The site considered here, on a BLUF domain-containing protein from Sphingomonadales, poses a mixed chemical problem. Hydrophobic side chains from strands and a neighbouring helix lie beside an exposed stretch of backbone and among charged residues, so a binder must cover a nonpolar surface while accommodating polar groups.

Target sequence: MLQIVYISTATGTVDTAAILTTSRRNNARDGLTGLLYTNGKRFLQVLEGDIANVERALGRIDADPRHRAMVVLSSRDVNAREFGGWAMAERVAGDDGDAFVARVRALVAQASPSVRATFDGFVQLHRAA

Starting minibinder, 63 residues: MVEARIYVYEEKGRVVIELYMKKPGKSKWLFMAKLSAKIEDKEEAFEIFEELYEAYKRIVESL

A model of the two together, with the target as the first chain:
């Protein structure tokens, strides 16, 4: 199966609730697992699943006007899913930055070193050293 | 301490940035990332690479 990791740049205000609703529906339909995160400026997503369904999803994502400048970070053939389902990483009310970072690290703990580094680096951009 | 090799090239209308790193005291180069984007988005691709570089370094140090 195919696993893709990409970052892209938001074109306007990010409506995370709307994105979650649409993405959960589409990914459940297509048997796609992975993780989406946004810091408001950029989107970071890993998607994995059947090659045809992943490629179709990427075509839909590339055409989505809510972002631009898609940069593929990784494209790998994987023997087994590294994610149990599709999720969106969100800070909840009352979370501090350390708790959120720890949650993201747990979500990617079984992923390749490059996927872990990508999510770790991207999430850390919102924290002072 | 961590050594890096960065390869930049263009292929079929895309810019590609490859990153390899070597942990201090080891002899093996590790593949860390291969970024690709449409050539018109080259500036964003480099910006994203720079934003993530330190994170790649930290993960290599923890291996």
């Amino acid at each position: 199966m195919l696993q893709i990791v990409y970052i892209s740049t938001a074109t306007g205000t990010v409506d995370t609730a709307a994105i979650l609703t649409t993405s959960r529906r589409n990914n459940a339909r297509d048997g796609l697992t992975g993780l989406l995160y946004t810091n408001g400026k950029r989107f970071l997503q890993v998607l994995e699943g059947d090659i045809a369904n992943v490629e179709r999803a990427l075509g839909r994502i590339d055409a989505d006007p809510r972002h631009r400048a898609m940069v593929v970070l990784s494209s790998r053939d994987v023997n087994a899913r590294e994610f149990g389902g599709w999720a969106m990483a969100e800070r909840v009310a009352g979370d501090d930055g350390d708790a959120f970072v720890a949650r993201v690290r747990a979500l990617v703990a079984q992923a390749s070193p490059s996927v872990r580094a990508t999510f770790d680096g991207f999430v850390q951009l919102h924290r002072a050293a | 301490m961590v050594e890096a090799r960065i390869y930049v090239y263009e292929e079929k209308g895309r810019v590609v940035i490859e990153l390899y790193m070597k942990k201090p005291g080891k002899s093996k180069w590790l593949f860390m990332a291969k970024l690709s984007a449409k050539i018109e988005d080259k500036e964003e691709a480099f910006e994203i690479f720079e934003e993530l570089y330190e994170a790649y370094k930290r993960i290599v140090e923890s291996l």

The binder met this site mainly through its third strand (strand 3) and its helix. A script chose the substitutions, and each variant was built on, and compared with, the best design so far. None of these binders was made or assayed; all structures and effects on binding are predictions.

## Variant 1: R14A, Y56S

Binder R14, in strand 2, grazed target V72, while Y56, in the helix, rested on target A117 and hydrogen-bonded to T118. With R14A and Y56S, the binder was predicted to grip the target worse. Neither new residue kept a steady contact, and binder L52 lost target F122. Removal of the tyrosine was the likelier cause, although it was not isolated.

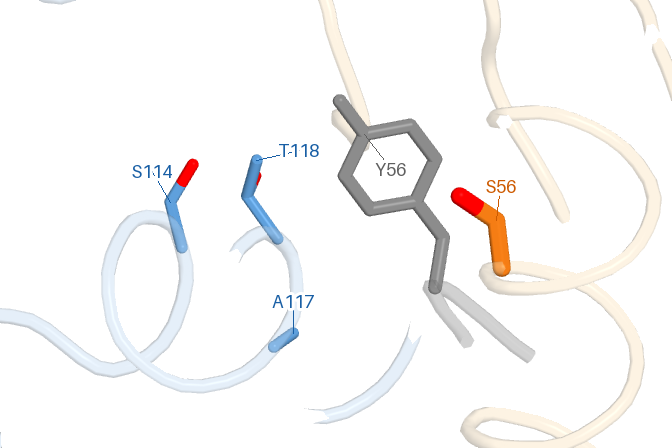
Y56S near target S114, A117 and T118, with the old side chain gray, the new one orange and target residues blue. The close-ups each come from a single predicted structure, whose polar contacts are dashed; the text counts only contacts that most of the models share.

## Variant 2: M32F, A37V, K38V, I59L

In binder strand 3, M32 brushed target S114, A37 lay against V71 and K38 formed a salt bridge with D62; in the helix, I59 covered target A117. Under these four substitutions, the modelled interaction was strongly disfavoured. The binder shifted: V37 moved to target A69, F32 and V38 had no lasting partners, and L59 stayed on A117. The backbone hydrogen bond between binder S36 and target V72 was lost, suggesting that the strand no longer seated as before.

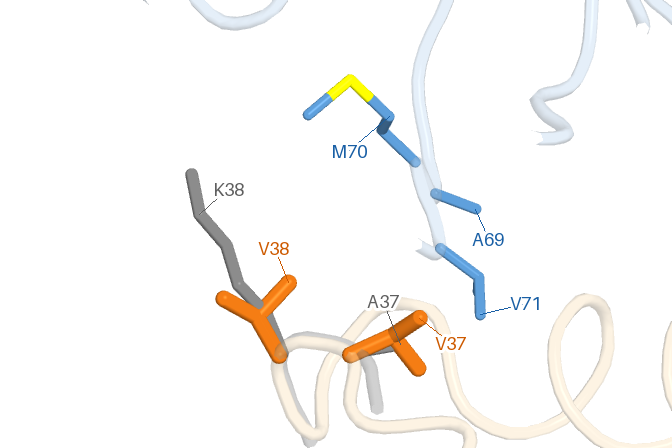
A37V and K38V beside target A69, M70 and V71, with the old binder laid onto the new pose.

## Variant 3: K34F, A37N

Binder K34 skimmed target V72, L73 and S74, and A37, further along strand 3, sat on V71. K34F with A37N was predicted to render the binder far less potent at binding. No bound arrangement could be modelled reliably, so contacts offer no explanation. A larger, polar residue facing target V71 is one plausible cause.

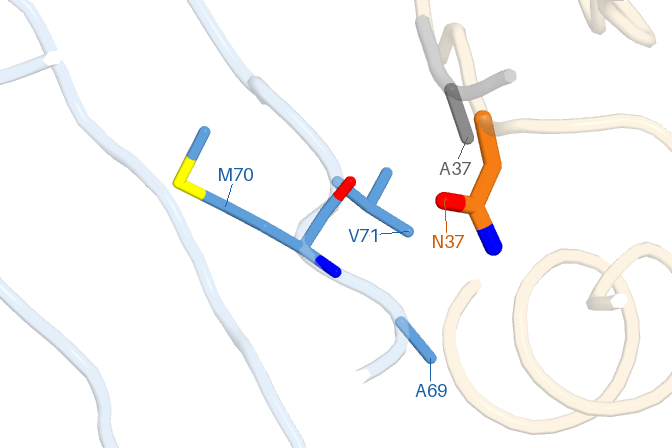
A37N with target A69, M70 and V71.

## Variant 4: M32L, E44L

Binder M32 made marginal contact with target S114, whereas E44, in the helix, paired with target R68 and touched A69. Once M32L and E44L were introduced, predicted binding became weaker. L44 only grazed target T9, R42 and A69. Backbone hydrogen bonds appeared from binder L32 to target S114 and from binder K34 to target L73, but the lost salt bridge probably outweighed them.

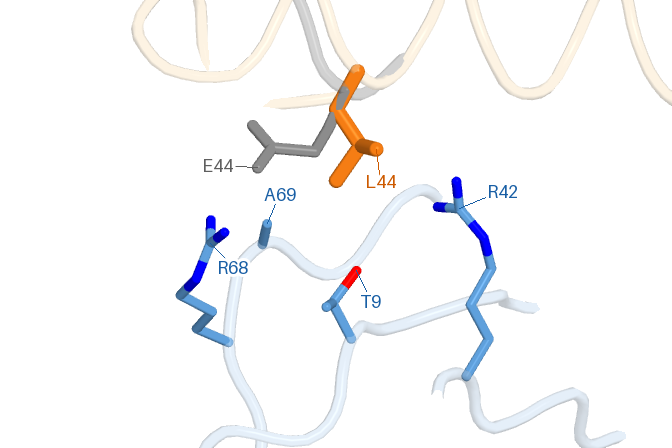
E44L with target T9, R42, R68 and A69.

## Variant 5: A55Y, Y56W

In the binder helix, A55 lay over target G121, and Y56 engaged A117 and T118. Applied together, A55Y and Y56W yielded a binder computed to be about equivalent to the starting design, which was retained. Y55 still covered G121, but W56 held no steady contact. The added ring at 55 may have offset a loss at 56.

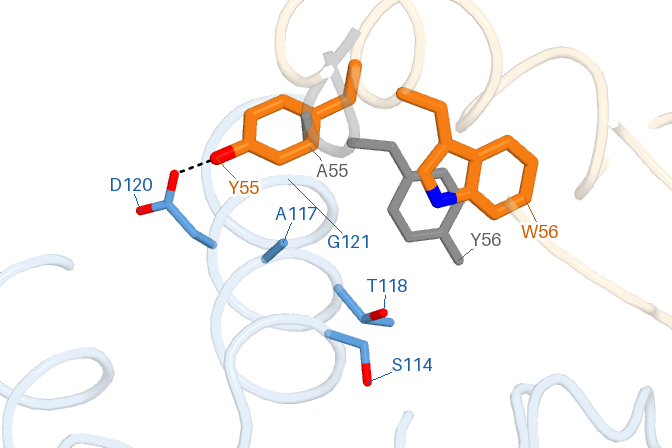
A55Y and Y56W with target S114, A117, T118, D120 and G121.

## Variant 6: A37Q

The methyl group of binder A37, in strand 3, rested on target V71. Against the target, A37Q made for a far worse predicted binder. Q37 contacted target A69 and hydrogen-bonded to its backbone, but binder S36, K38 and I48 lost their contacts with target V72, D62 and V71, respectively. This single substitution suggested that position 37 has little room, and that a longer side chain pries the strand away.

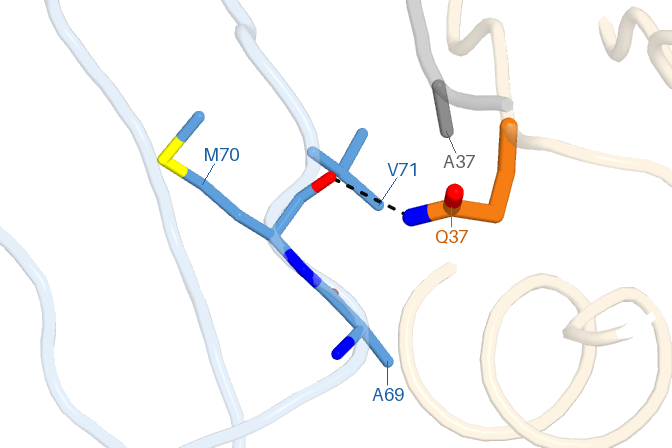
A37Q with target A69, M70 and V71.

## Variant 7: A37V, E51R

Binder A37 touched target V71, and E51, in the helix, formed salt bridges with target K41 and R42 while leaning on L125. With A37V and E51R, the predicted grip was much worse. V37 reached both A69 and V71, and R51 kept only L125. Crowding at 37 and a positive charge near two basic target residues could each have contributed.

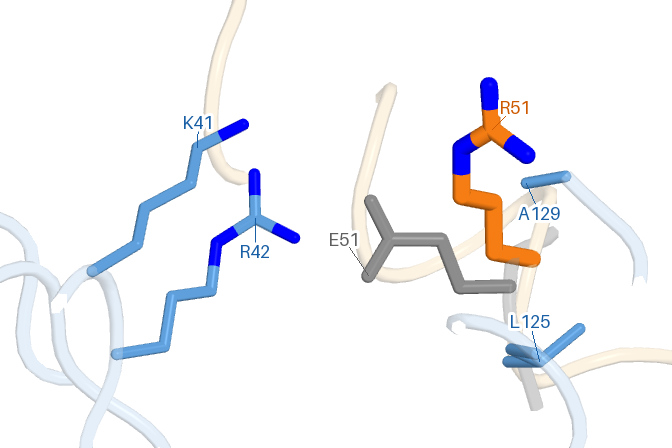
E51R with target K41, R42, L125 and A129.

## Variant 8: L35F, I59M

Binder L35, in strand 3, lay across target V71 and L73, and I59, late in the helix, contacted A117. Under L35F and I59M, the computed interaction was favoured, and both were carried forward. F35 kept the same partners, while M59 spread over target P113, R116 and A117. The ring may have covered the hydrophobic strand more fully and the flexible methionine extended the packing, but their contributions were not separated.

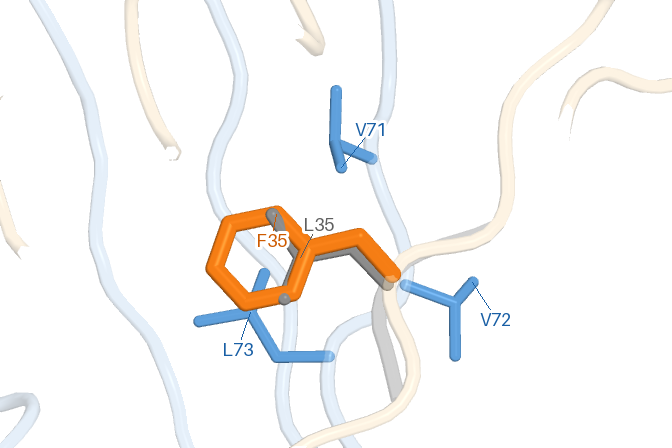
L35F with target V71, V72 and L73.

## Variant 9: F35M, A45L, E47F, R58Q

Binder F35 covered target V71 and L73. In the helix, A45 touched target V71, E47 paired with K41 and R42, and R58 paired with D120. The four substitutions were expected to leave the binder much less potent at binding. It adopted a different pose, with F47 against target I7, R42, A69, V71 and V115, and Q58 against Q110. M35 retained only V71, and L45 had no stable partner. Bulk at 45 and a ring replacing the charge at 47 may have undermined the original fit.

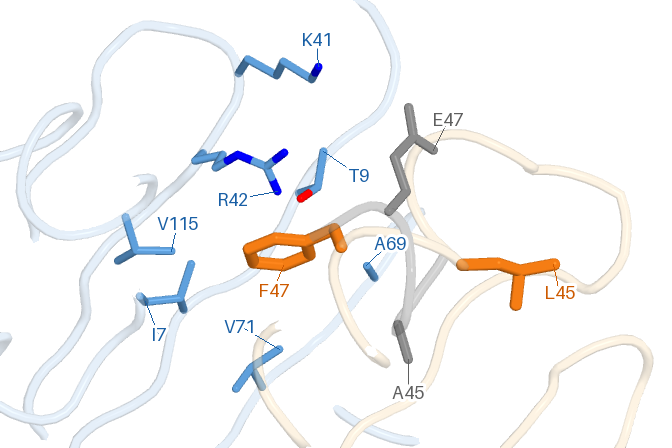
E47F and A45L with target I7, K41, R42, A69, V71 and V115.

## Variant 10: K34M, F35W, A37L, M59V

Binder K34 lightly touched target V72 to S74, F35 and A37 shared target V71, with F35 also on L73, and M59 spanned P113, R116 and A117. Once all four were replaced, the design became a far weaker binder in the prediction. Its placement was too uncertain to assign contacts. Enlarging A37 was a plausible cause, given variant 6, though the other changes may have added to it.

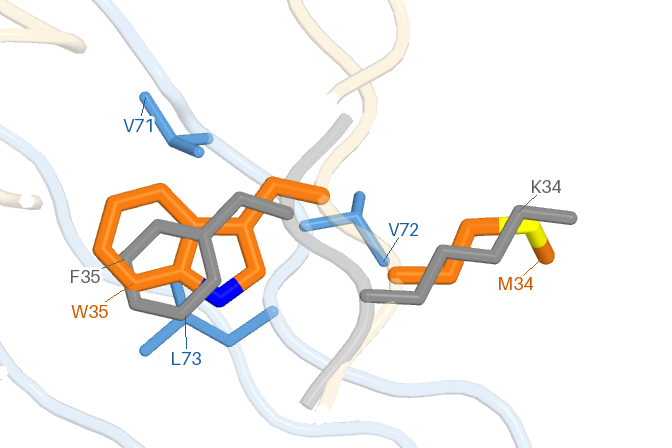
F35W and K34M with target V71, V72 and L73.

## Variant 11: R58N

R58, in the binder helix, formed a salt bridge with target D120. R58N yielded predicted binding comparable to that of the best design so far and was not adopted. N58 made no persistent contact. The bridge apparently contributed little, as is common for ion pairs that compete with water.

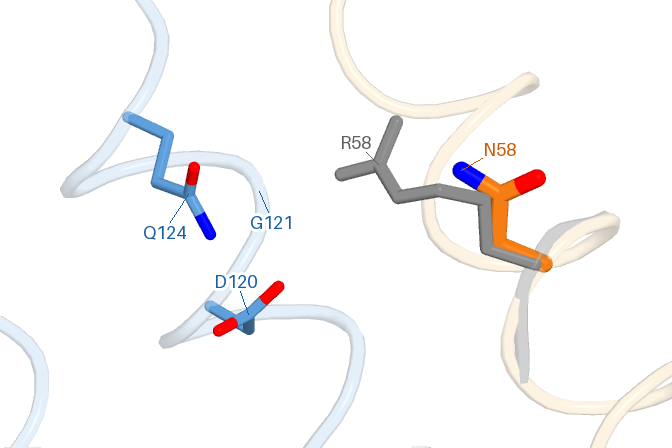
R58N with target D120, G121 and Q124.

## Variant 12: A33I

Binder A33, in strand 3, scarcely reached target L73. A33I made for a better modelled binder and was carried forward. I33 packed against L73, and contacts were gained between binder E44 and target T9, binder E51 and target K41, and binder Y56 and target T118. The larger hydrophobic side chain probably filled space that alanine had left open.

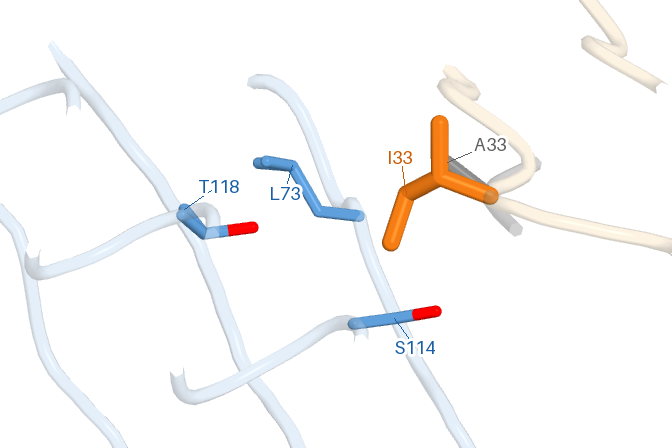
A33I with target L73, S114 and T118.

## Variant 13: A55S

Binder A55, in the helix, now made only glancing contact with target A117 and G121. With A55S, the binder was predicted to grip about as well as before, and alanine was retained. S55 hydrogen-bonded to the backbone of target A117, a gain perhaps cancelled by the cost of taking its hydroxyl out of water.

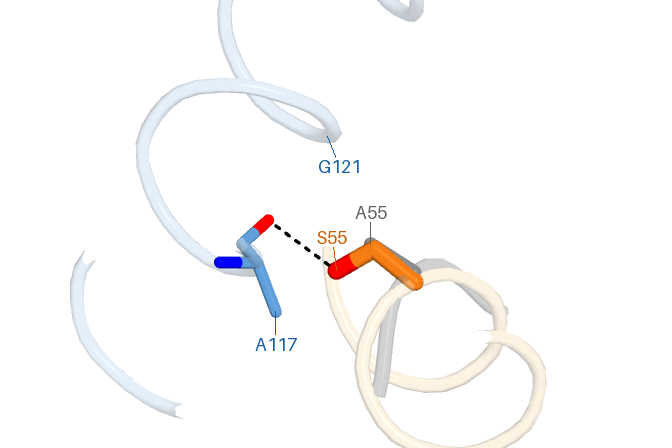
A55S with target A117 and G121.

## Variant 14: V16F, E44D, E51N, A55S

Binder V16, in strand 2, had no steady target contact. In the helix, E44 paired with target R42 and R68 and touched T9 and A69; E51 paired with target K41 and R42 and touched L125; and A55 grazed A117 and G121. Under this variant, interaction was predicted to be favoured, and all four substitutions were carried forward.

F16 remained without a partner, D44 kept R68 and A69, N51 kept only L125, and S55 bonded to the A117 backbone. The contacts do not readily explain the gain, since salt bridges were lost and A55S alone had been neutral.

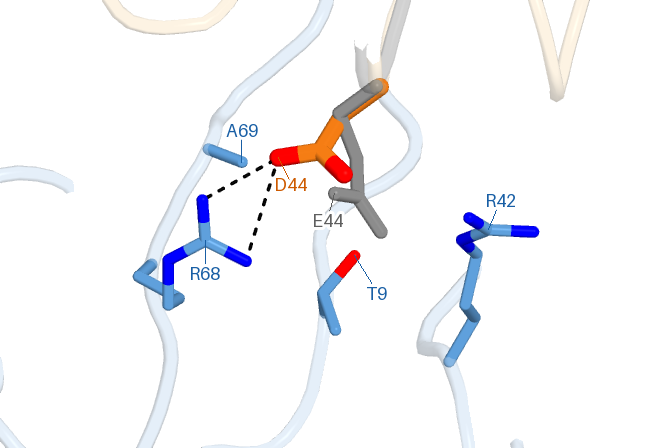
E44D with target T9, R42, R68 and A69.

## Variant 15: F35Y

The ring of binder F35 lay on target V71 and L73. F35Y left the binder about equally potent in computed binding and was not kept. Y35 contacted the same pair, suggesting that the ring did the work and the hydroxyl was merely tolerated.

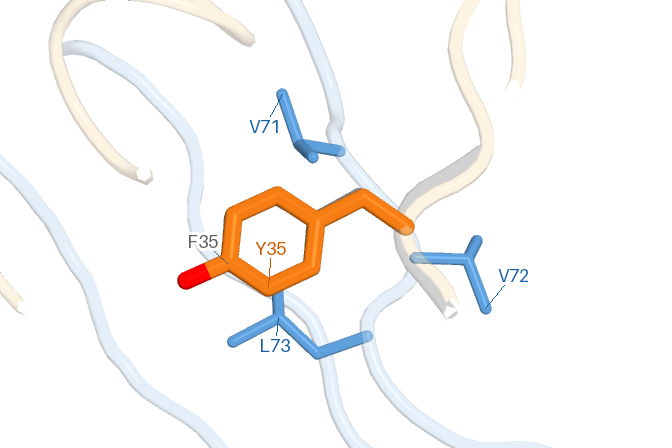
F35Y with target V71, V72 and L73.

## Variant 16: K38R

Binder K38, in strand 3, by now only brushed target D62. Once K38R was introduced, predicted binding became neither tighter nor weaker, and lysine stayed. R38 found no regular partner, consistent with a peripheral role in this design.

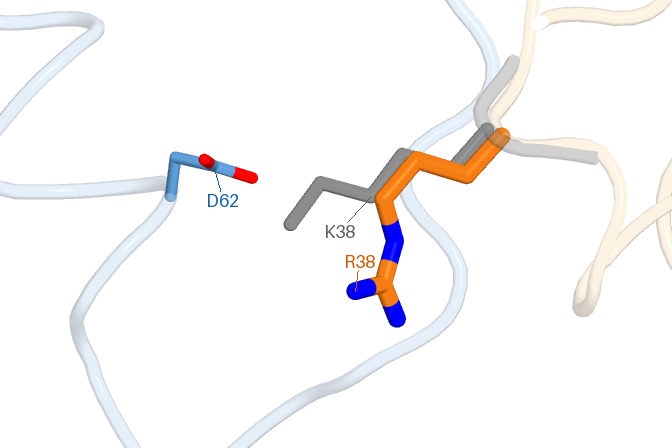
K38R with target D62.

## Variant 17: I48F

I48, in the binder helix, nestled among target I7, R42 and V71. I48F yielded a looser binder in the model. F48 kept those partners and binder S55 gained a hydrogen bond to the target G121 backbone, but salt bridges from binder E47 to target K41 and binder R58 to target D120 disappeared. The bulkier ring may have nudged the helix out of its preferred fit.

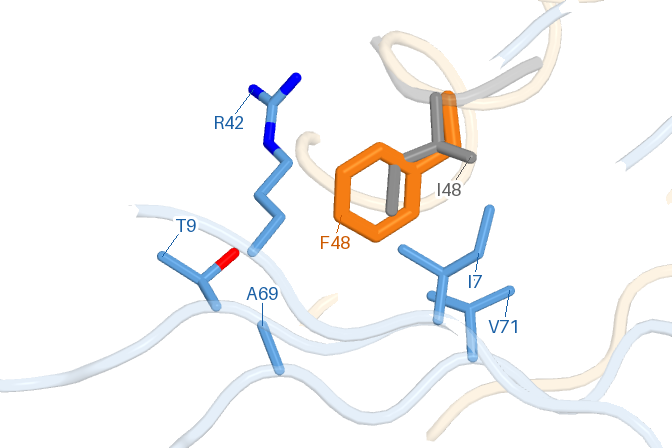
I48F with target I7, T9, R42, A69 and V71.

## Variant 18: L52Y

Binder L52, midway along the helix, sat against target G121 and F122. L52Y made for a much worse predicted binder. Y52 added target I7 and L125 to these partners, but binder E47, S55 and R58 lost their polar links to target K41, A117 and D120, respectively. Tyrosine was probably too large or too polar for this hydrophobic spot.

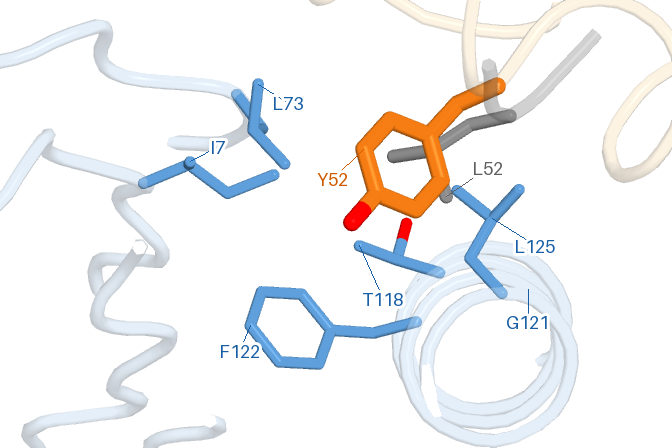
L52Y with target I7, G121, F122 and L125.

## Variant 19: Y56T

Binder Y56 lay against target A117 and T118 and hydrogen-bonded to the latter. With Y56T, the binder was predicted to grip far worse. T56 had no steady contact, and binder M32, I33 and E47 lost their links to target S114, L73 and K41, respectively. Together with the serine and tryptophan variants, this suggested that aromatic bulk here supports the surrounding interface.

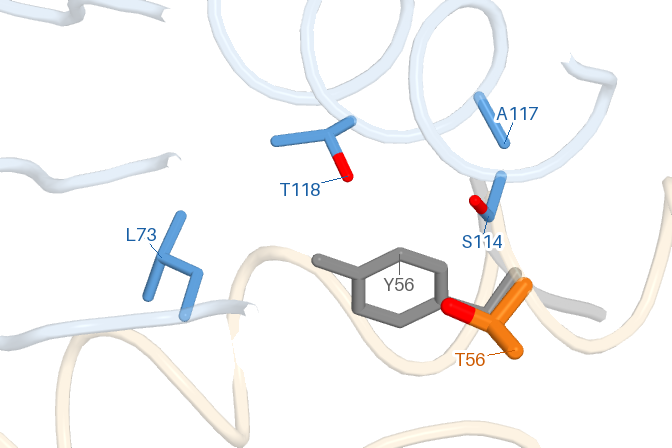
Y56T with target L73, S114, A117 and T118.

## The resulting design and the site's preferences

The best design overall was variant 14, which carried V16F, A33I, L35F, E44D, E51N, A55S and I59M. It was predicted to bind far better than the starting design, and its interface was modelled with confidence.

Final sequence: MVEARIYVYEEKGRVFIELYMKKPGKSKWLFMIKFSAKIEDKEDAFEIFENLYESYKRMVESL

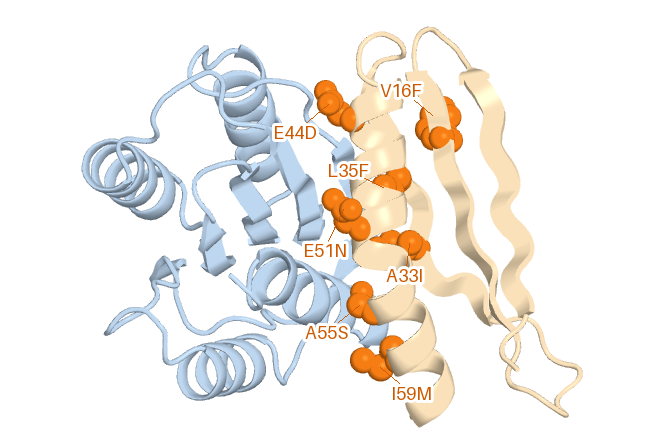
The final complex, with the target pale blue, the binder pale orange and side chains that differ from the start as orange spheres.

The predictions favoured a binder strand lying close along the target's, with the S36 backbone hydrogen-bonded to target V72. Isoleucine at binder position 33 and phenylalanine or tyrosine at 35 covered the patch formed by target V71 and L73. Position 37 was best left as alanine: every variant that enlarged it fared far worse, although only glutamine was tried alone.

On the binder helix, the predictions favoured medium-sized aliphatic residues at 48 and 52, facing target I7, V71 and F122, and tyrosine at 56, facing A117 and T118. An acid at 44 near target R68, alanine at 45, glutamate at 47 and methionine at 59 were supported only by combined substitutions. Binder positions 55 and 58 were more permissive, 38 accepted either lysine or arginine, and 51 did not need its negative charge. The models argued against added bulk at 37, rings at 48 or 52, small residues at 56 and, less certainly, a positive charge at 51. New contacts were generally a poor trade when they disturbed the fit of the strand or helix.